A leucine near the end of a short helix, with an arginine right beside it, marks the site studied here on a ubiquitin-like domain-containing protein from a Nitrososphaeria archaeon. The binder is a nanobody of 118 residues, numbered sequentially along its chain. No assay is involved: every structure and outcome comes from computer prediction.

Target sequence: MGCPWFLVLSTELRVVVVPLVGRPRRIVVETDPRAPVSSLKEAVCRLLNLPVESFRLAFRGRVLSDSASLEEEGVREGESYYLFPGVVGG

Starting nanobody: QVQLVQSGGGLVQAGGSLRLSCAASVRDAYILSMGWYRQAPGKQRELVADIYGYHIKLYADSGKGRFTISRDNAKNTVYLQMNRLKPEDTAVYYCHALYIGGGIEHAWGQGTQVTVSS

Modelled complex:
Amino acid sequence: MGCPWFLVLSTELRVVVVPLVGRPRRIVVETDPRAPVSSLKEAVCRLLNLPVESFRLAFRGRVLSDSASLEEEGVREGESYYLFPGVVGG
Amino acid sequence: QVQLVQSGGGLVQAGGSLRLSCAASVRDAYILSMGWYRQAPGKQRELVADIYGYHIKLYADSGKGRFTISRDNAKNTVYLQMNRLKPEDTAVYYCHALYIGGGIEHAWGQGTQVTVSS
Repeated sequence: MGCPWFLVLSTELRVVVVPLVGRPRRIVVETDPRAPVSSLKEAVCRLLNLPVESFRLAFRGRVLSDSASLEEEGVREGESYYLFPGVVGG
Repeated sequence: QVQLVQSGGGLVQAGGSLRLSCAASVRDAYILSMGWYRQAPGKQRELVADIYGYHIKLYADSGKGRFTISRDNAKNTVYLQMNRLKPEDTAVYYCHALYIGGGIEHAWGQGTQVTVSS
């Protein structure tokens, strides 16, 4: 089953990352759902000049696995994901 | 080292469109991301949009659905298409690059004024 070219152009996953440090802000991220969670975390952390290894992403209180893909973690279009300091007490 | 040269900007009526361009001149460096920040009078500089690597695009929520970032890989040039502009978009827009040189470093363009008249 071949994929029409317009479907390939519309396969991007769009999510909102909400950093829980610094000034309140919402960052809309557009990426491939097969990308690892770590790539999303890295992009946002480096943009905000945050140490990537010290931060984690969570959805509805669940911490996402860095090595899993976004789709494997059930990341969905338009949902909000929280970026916060890593293990409790950091 | 990375030097950023911006073009575009200017005065436009509300509801109008502008396209900003930023070309990177690269020596002894590897670009991690390129994008755009803006600063209005009396406000902190804020993210507008960024491309990390080749396929991760980040947008501030304030421009959601109106602004599109794109990259011409052959030219190391990034573009910001701004549609349905509002007076609140009035600001100086700065191109930004995050890159690996001697460490993780930042480069900034010279800035360009965007003014949206009501």

The leucine is target L47 and the arginine is target R46. Their helix also presents S39, E42 and A43, and next to it runs a strand from I27 to T31. The nanobody's CDR2 meets both helix and strand, while its framework residue D61 forms a salt bridge with target R26. Each variant is made from the parent, meaning the best design so far, and compared with it.

## Tyrosine at 98

Is predicted binding lower or higher after L to Y at position 98? Lower. This CDR3 residue rests against target R46 as either leucine or tyrosine, but the variant loses a backbone hydrogen bond between binder D61 and target R26. The larger ring may shift the nanobody without adding a useful contact. L98 stays.

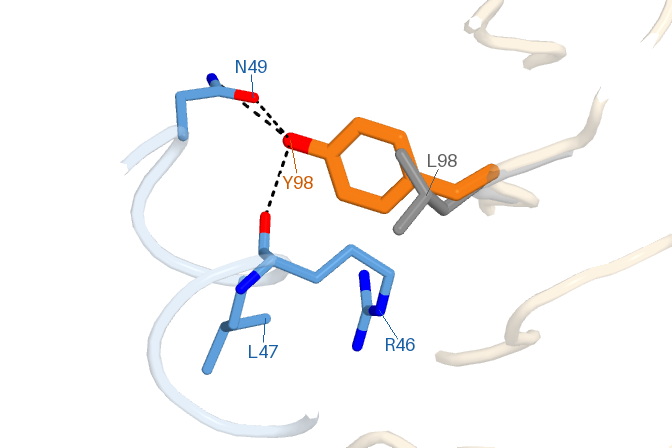
L to Y at position 98 near target R46, L47 and N49, with the old side chain gray, the new one orange and target residues blue. These views use one predicted model apiece and draw its polar contacts as dashes; the description keeps to bonds found in a majority of the models.

## Tyrosine at 50

True or false: with D to Y at position 50, the nanobody is predicted to bind less well than the parent. True, and by a wide margin. D50, in CDR2, lies against target L47, whereas the tyrosine variant cannot be placed reliably on the target. An aromatic ring is probably too bulky for this spot.

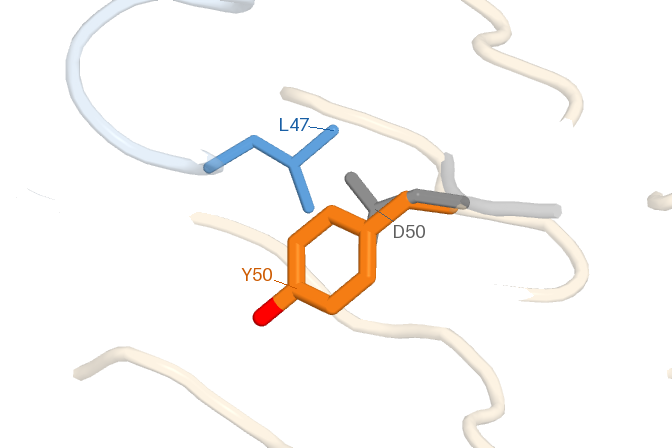
D to Y at position 50, beside target L47.

## Methionine at 58

Would the variant with L to M at position 58 be expected to outcompete the parent? Yes, plausibly it would. Both CDR2 side chains touch target I27, V29, A43, V44 and L47, a hydrophobic patch between strand and helix. Flexible, unbranched methionine may fit it more closely. Binder Y59 gains contact with target E30, although hydrogen bonds from binder Y52 to target R46 and from binder D61 to the target R26 backbone disappear. M58 is carried forward.

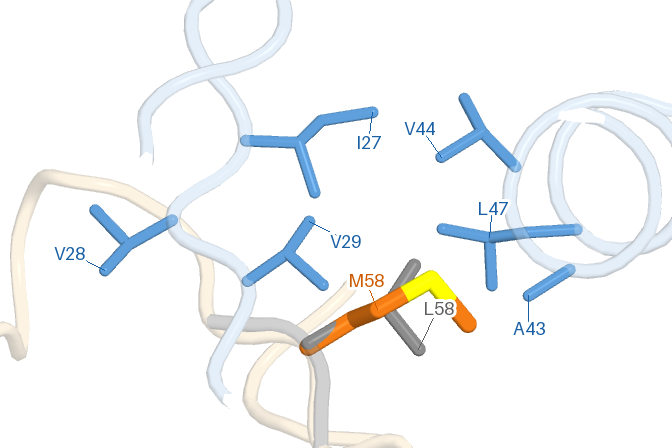
L to M at position 58, among target I27, V29, A43, V44 and L47.

## Glutamine at 52

Does Y to Q at position 52 disrupt the modelled association? Yes, severely. Y52, in CDR2, hydrogen-bonds to target E42 and lies against E42, A43 and R46. With glutamine, no dependable binding arrangement emerges. Glutamine can also form hydrogen bonds, so the missing ingredient may be the ring's breadth and reach.

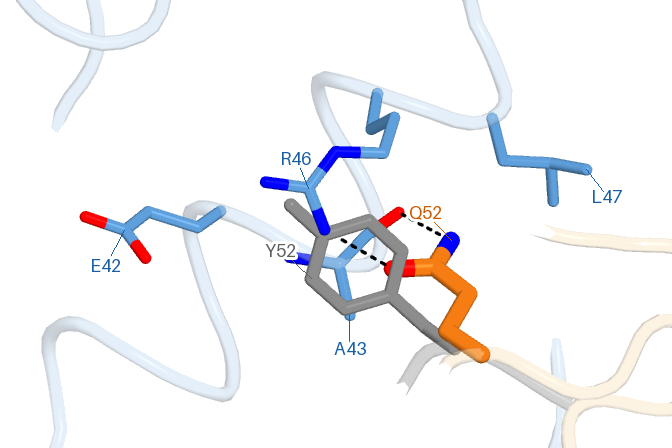
Y to Q at position 52, near target E42, A43 and R46.

## Positions 52 and 98

Is predicted binding lower or higher after Y to I at position 52 and L to F at position 98? Much lower. Both parent residues touch target R46, and the variant's placement is uncertain. Isoleucine gives up the ring and the hydroxyl that bonds to target E42, while phenylalanine adds bulk. Either substitution could be responsible.

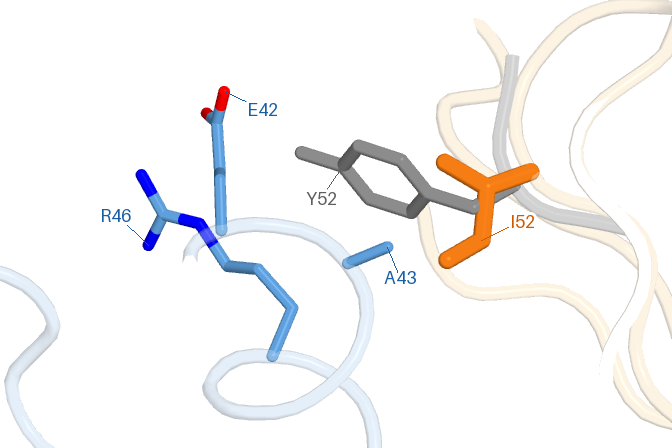
Y to I at position 52, laid onto the parent's pose near target E42, A43 and R46.

## Positions 57 and 58

True or false: with K to N at position 57 and M to F at position 58, predicted binding falls below the parent's. True, far below. Binder K57 pairs with target E30 through the backbone, and M58 occupies the hydrophobic patch. The variant has no trustworthy pose. Asparagine could in principle keep a backbone bond, which casts suspicion on the rigid phenylalanine, but neither is tested alone.

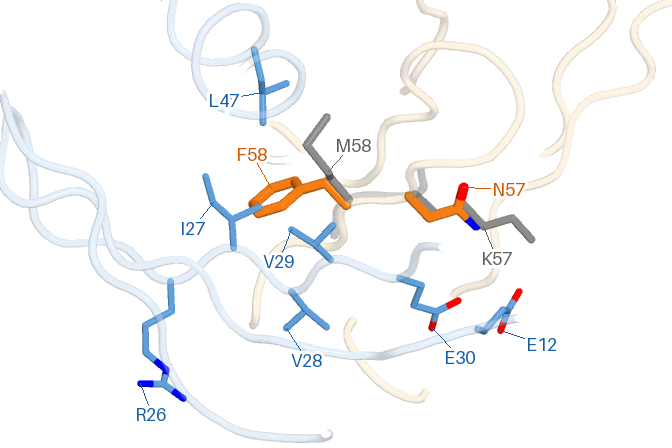
K to N at position 57 and M to F at position 58, laid onto the parent's pose near target I27, V29, E30 and L47.

## Positions 50 and 98

Would the variant with D to I at position 50 and L to V at position 98 be expected to outcompete the parent? No, it would plausibly lose badly. In the parent these positions meet target L47 and R46, respectively; in the variant, the complex is too uncertain to read. Isoleucine might crowd L47, or valine might fall short of R46.

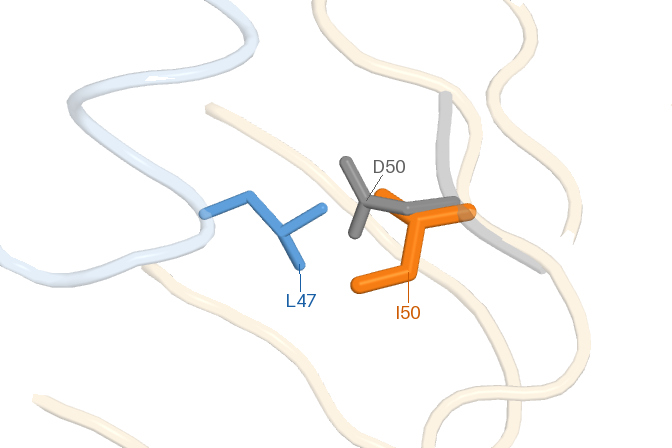
D to I at position 50, beside target L47.

## Positions 56 and 59

Do I to V at position 56 and Y to R at position 59 disrupt the modelled association? Yes, strongly. In CDR2, I56 covers target S39 and A43, while Y59 bonds to the backbone of target V28 and leans on E30. The variant finds no convincing position. Valine offers less hydrophobic surface and arginine replaces a ring with a flexible, charged chain, but their effects cannot be separated.

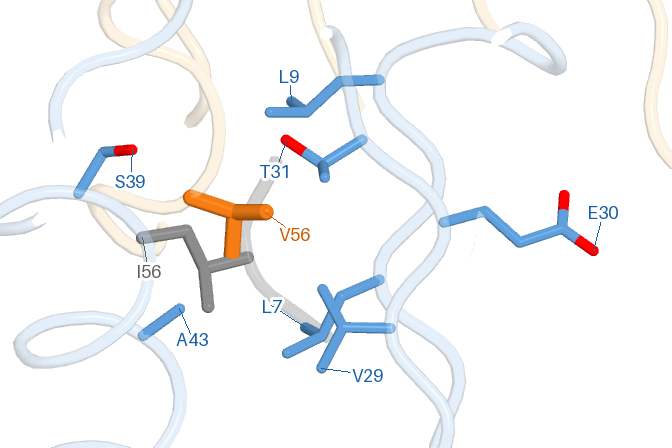
I to V at position 56, near target T31, S39 and A43.

## Serine at 58

Is predicted binding lower or higher after M to S at position 58? Far lower. Methionine reaches target I27, V29, A43, V44 and L47, and without it the nanobody has no well-defined place on the target. Small, polar serine would presumably leave that greasy patch unfilled.

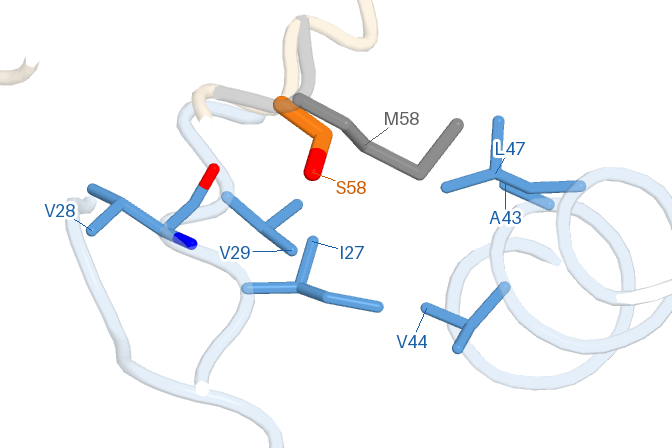
M to S at position 58, laid onto the parent's pose near target I27, V29, A43, V44 and L47.

## Valine at 50

True or false: with D to V at position 50, the nanobody is predicted to bind less well than the parent. False; predicted binding improves. Valine touches target L47 just as aspartate does, but probably suits it better by offering a similarly sized side chain with no charge to bury. The earlier losses with tyrosine, and with isoleucine in a pair, are consistent with limited room. V50 joins M58 in the parent.

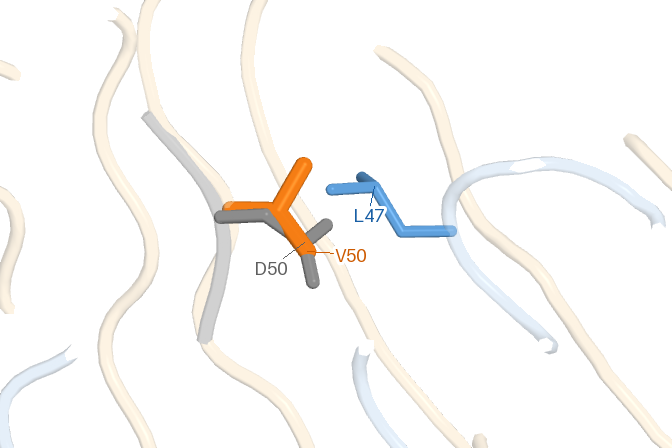
D to V at position 50, beside target L47.

## Positions 32 and 59

Would the variant with L to N at position 32 and Y to H at position 59 be expected to outcompete the parent? No, it would plausibly fall far behind. L32, in CDR1, grazes target R46, while asparagine makes no lasting contact. H59 keeps the backbone bond to target V28 and hydrogen-bonds to E30 where tyrosine rested against it. However, binder Y52 loses its bond to target E42, and binder L98 leaves R46. The grip on the helix seems to loosen, through either substitution or both.

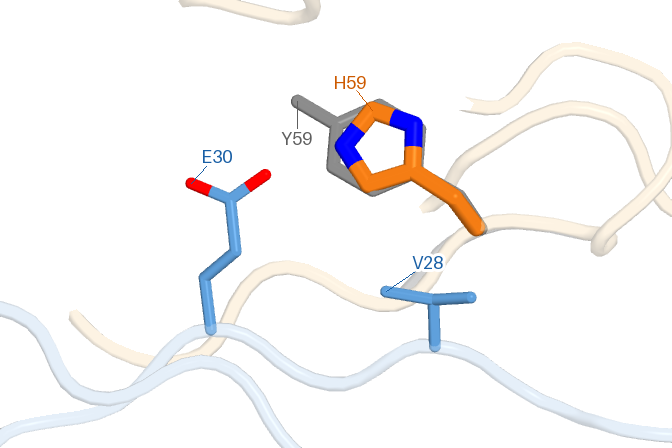
Y to H at position 59, near target V28 and E30.

## Glycine at 28

Does D to G at position 28 disrupt the modelled association? No, it is essentially unaffected. Neither residue at this CDR1 position engages the target consistently. Binder D61 picks up contact with target R26, to no clear benefit, and the parent is kept.

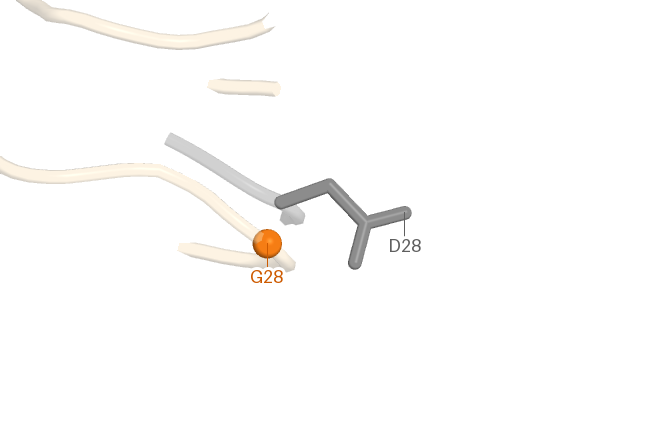
D to G at position 28, with no target residue close enough to show.

## Leucine at 58

Is predicted binding lower or higher after M to L at position 58? Much lower. Restoring the original leucine preserves contact with target I27, V29, A43, V44 and L47, so the contacts alone do not explain the drop. The preference for methionine now holds with either aspartate or valine at binder position 50, which suggests that side-chain shape matters here.

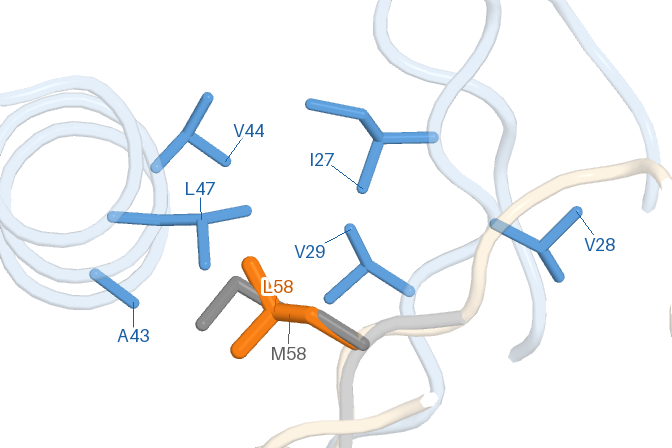
M to L at position 58, among target I27, V29, A43, V44 and L47.

## Leucine at 104

True or false: with I to L at position 104, predicted binding falls below the parent's. False; it holds about level. Both isomers at this CDR3 position only brush target R46. Binder Y52 gains a hydrogen bond to R46 and binder D61 gains contact with target R26, yet these bring no clear advantage. The parent is unchanged.

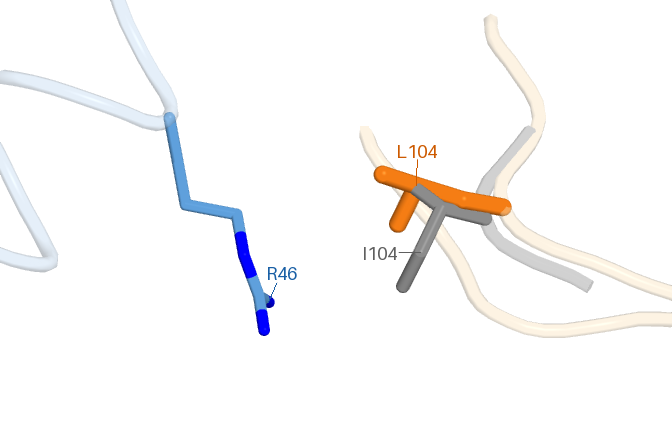
I to L at position 104, near target R46.

## Histidine at 105

Would the variant with E to H at position 105 be expected to outcompete the parent? Plausibly not; they look evenly matched. This CDR3 position has no persistent target contact before or after, so its negative charge seems dispensable. The substitution is not kept.

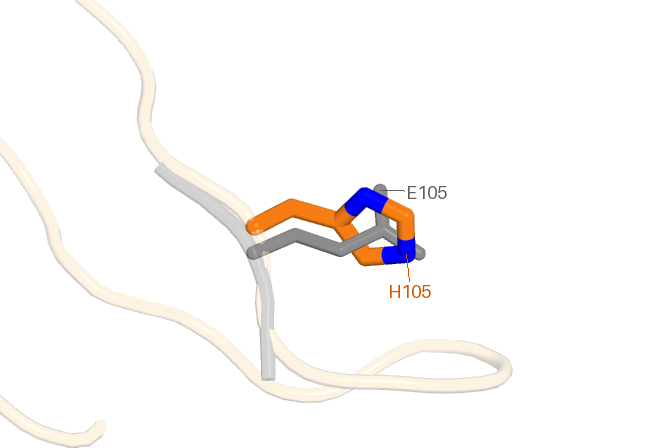
E to H at position 105, with no target residue in range.

## Glutamate at 54

Does Y to E at position 54 disrupt the modelled association? No, it stays much the same. Although position 54 is in CDR2, neither side chain settles against the target, which likely explains why such a different residue is tolerated. Binder D61 again gains contact with target R26, and the parent stands.

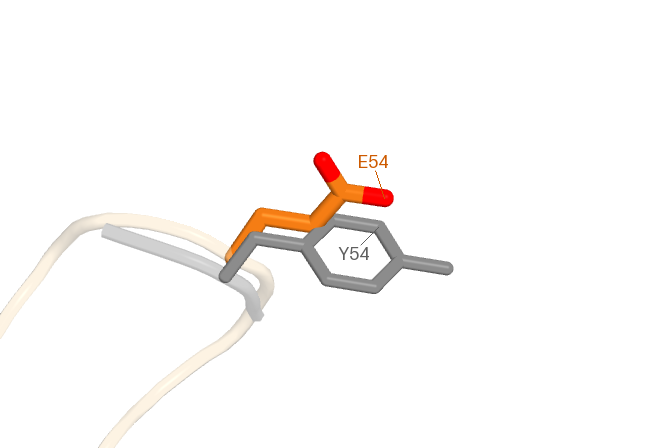
Y to E at position 54, with no target residue near enough to draw.

## Phenylalanine at 32

Is predicted binding lower or higher after L to F at position 32? Far lower. Both residues make only glancing contact with target R46, so the interface offers no evident explanation. Leucine may help shape the nanobody's own loops, an idea that also fits the loss in the pair containing N32.

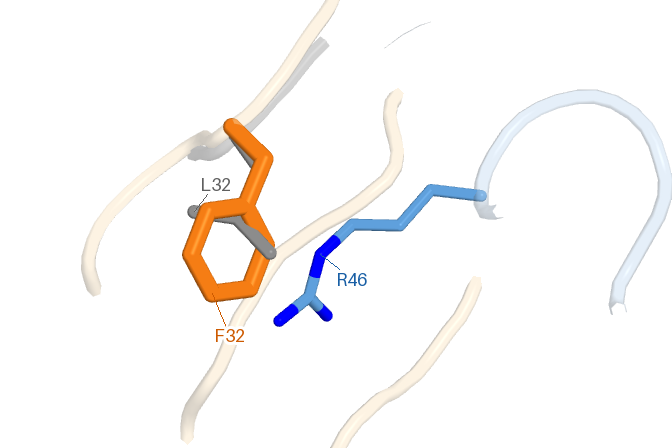
L to F at position 32, near target R46.

## Positions 30 and 104

True or false: with Y to S at position 30 and I to L at position 104, the nanobody is predicted to bind less well than the parent. False; it is predicted to bind better. Position 30, in CDR1, has no stable target contact either way, and position 104 still just skims target R46. Since L104 alone makes little difference to this parent, the gain points to S30 or to the combination, for reasons the contacts do not reveal. Both are carried forward.

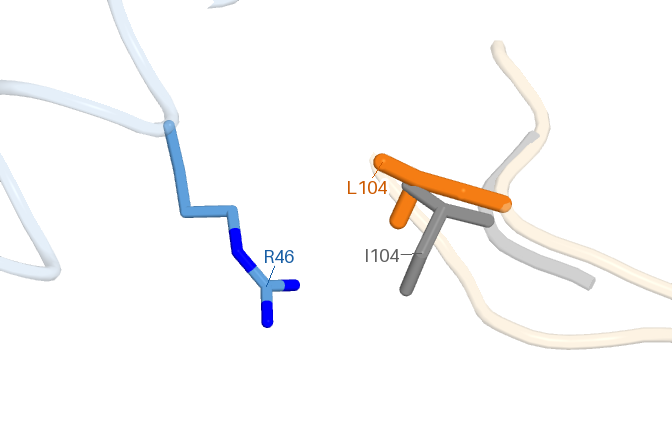
I to L at position 104, near target R46.

## What the target favors

The best design overall carries S30, V50, M58 and L104. It has a confidently modelled interface and is predicted to bind far better than the starting nanobody.

Final nanobody: QVQLVQSGGGLVQAGGSLRLSCAASVRDASILSMGWYRQAPGKQRELVAVIYGYHIKMYADSGKGRFTISRDNAKNTVYLQMNRLKPEDTAVYYCHALYIGGGLEHAWGQGTQVTVSS

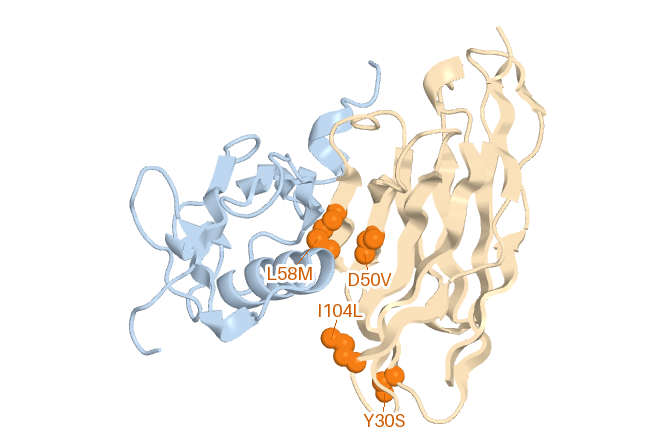
The final complex, with the target pale blue, the binder pale orange and side chains that differ from the start as orange spheres.

The predictions favor an interface built around CDR2. Binder position 58 wants methionine in the hydrophobic patch formed by target I27, V29, A43, V44 and L47. Position 50 wants a small nonpolar residue, valine, against target L47. Position 52 wants tyrosine, with its ring along the helix and a hydrogen bond to target E42.

Around this core, the predictions favor keeping binder L32 and L98 near target R46. The final model also has binder I56 over target S39 and A43, and the backbones of binder K57 and Y59 paired with target E30 and V28, though these positions are changed only in pairs. The framework adds a salt bridge from D61 to target R26, a hydrogen bond from Q44 to target R23, and contact between the two chains' L47 residues, none tested by substitution.

The predictions argue against serine or leucine at binder position 58, losing the ring at 52, and aromatic bulk at 32, 50 or 98. The substitutions tried at 28, 54 and 105, which lack lasting target contact, change little.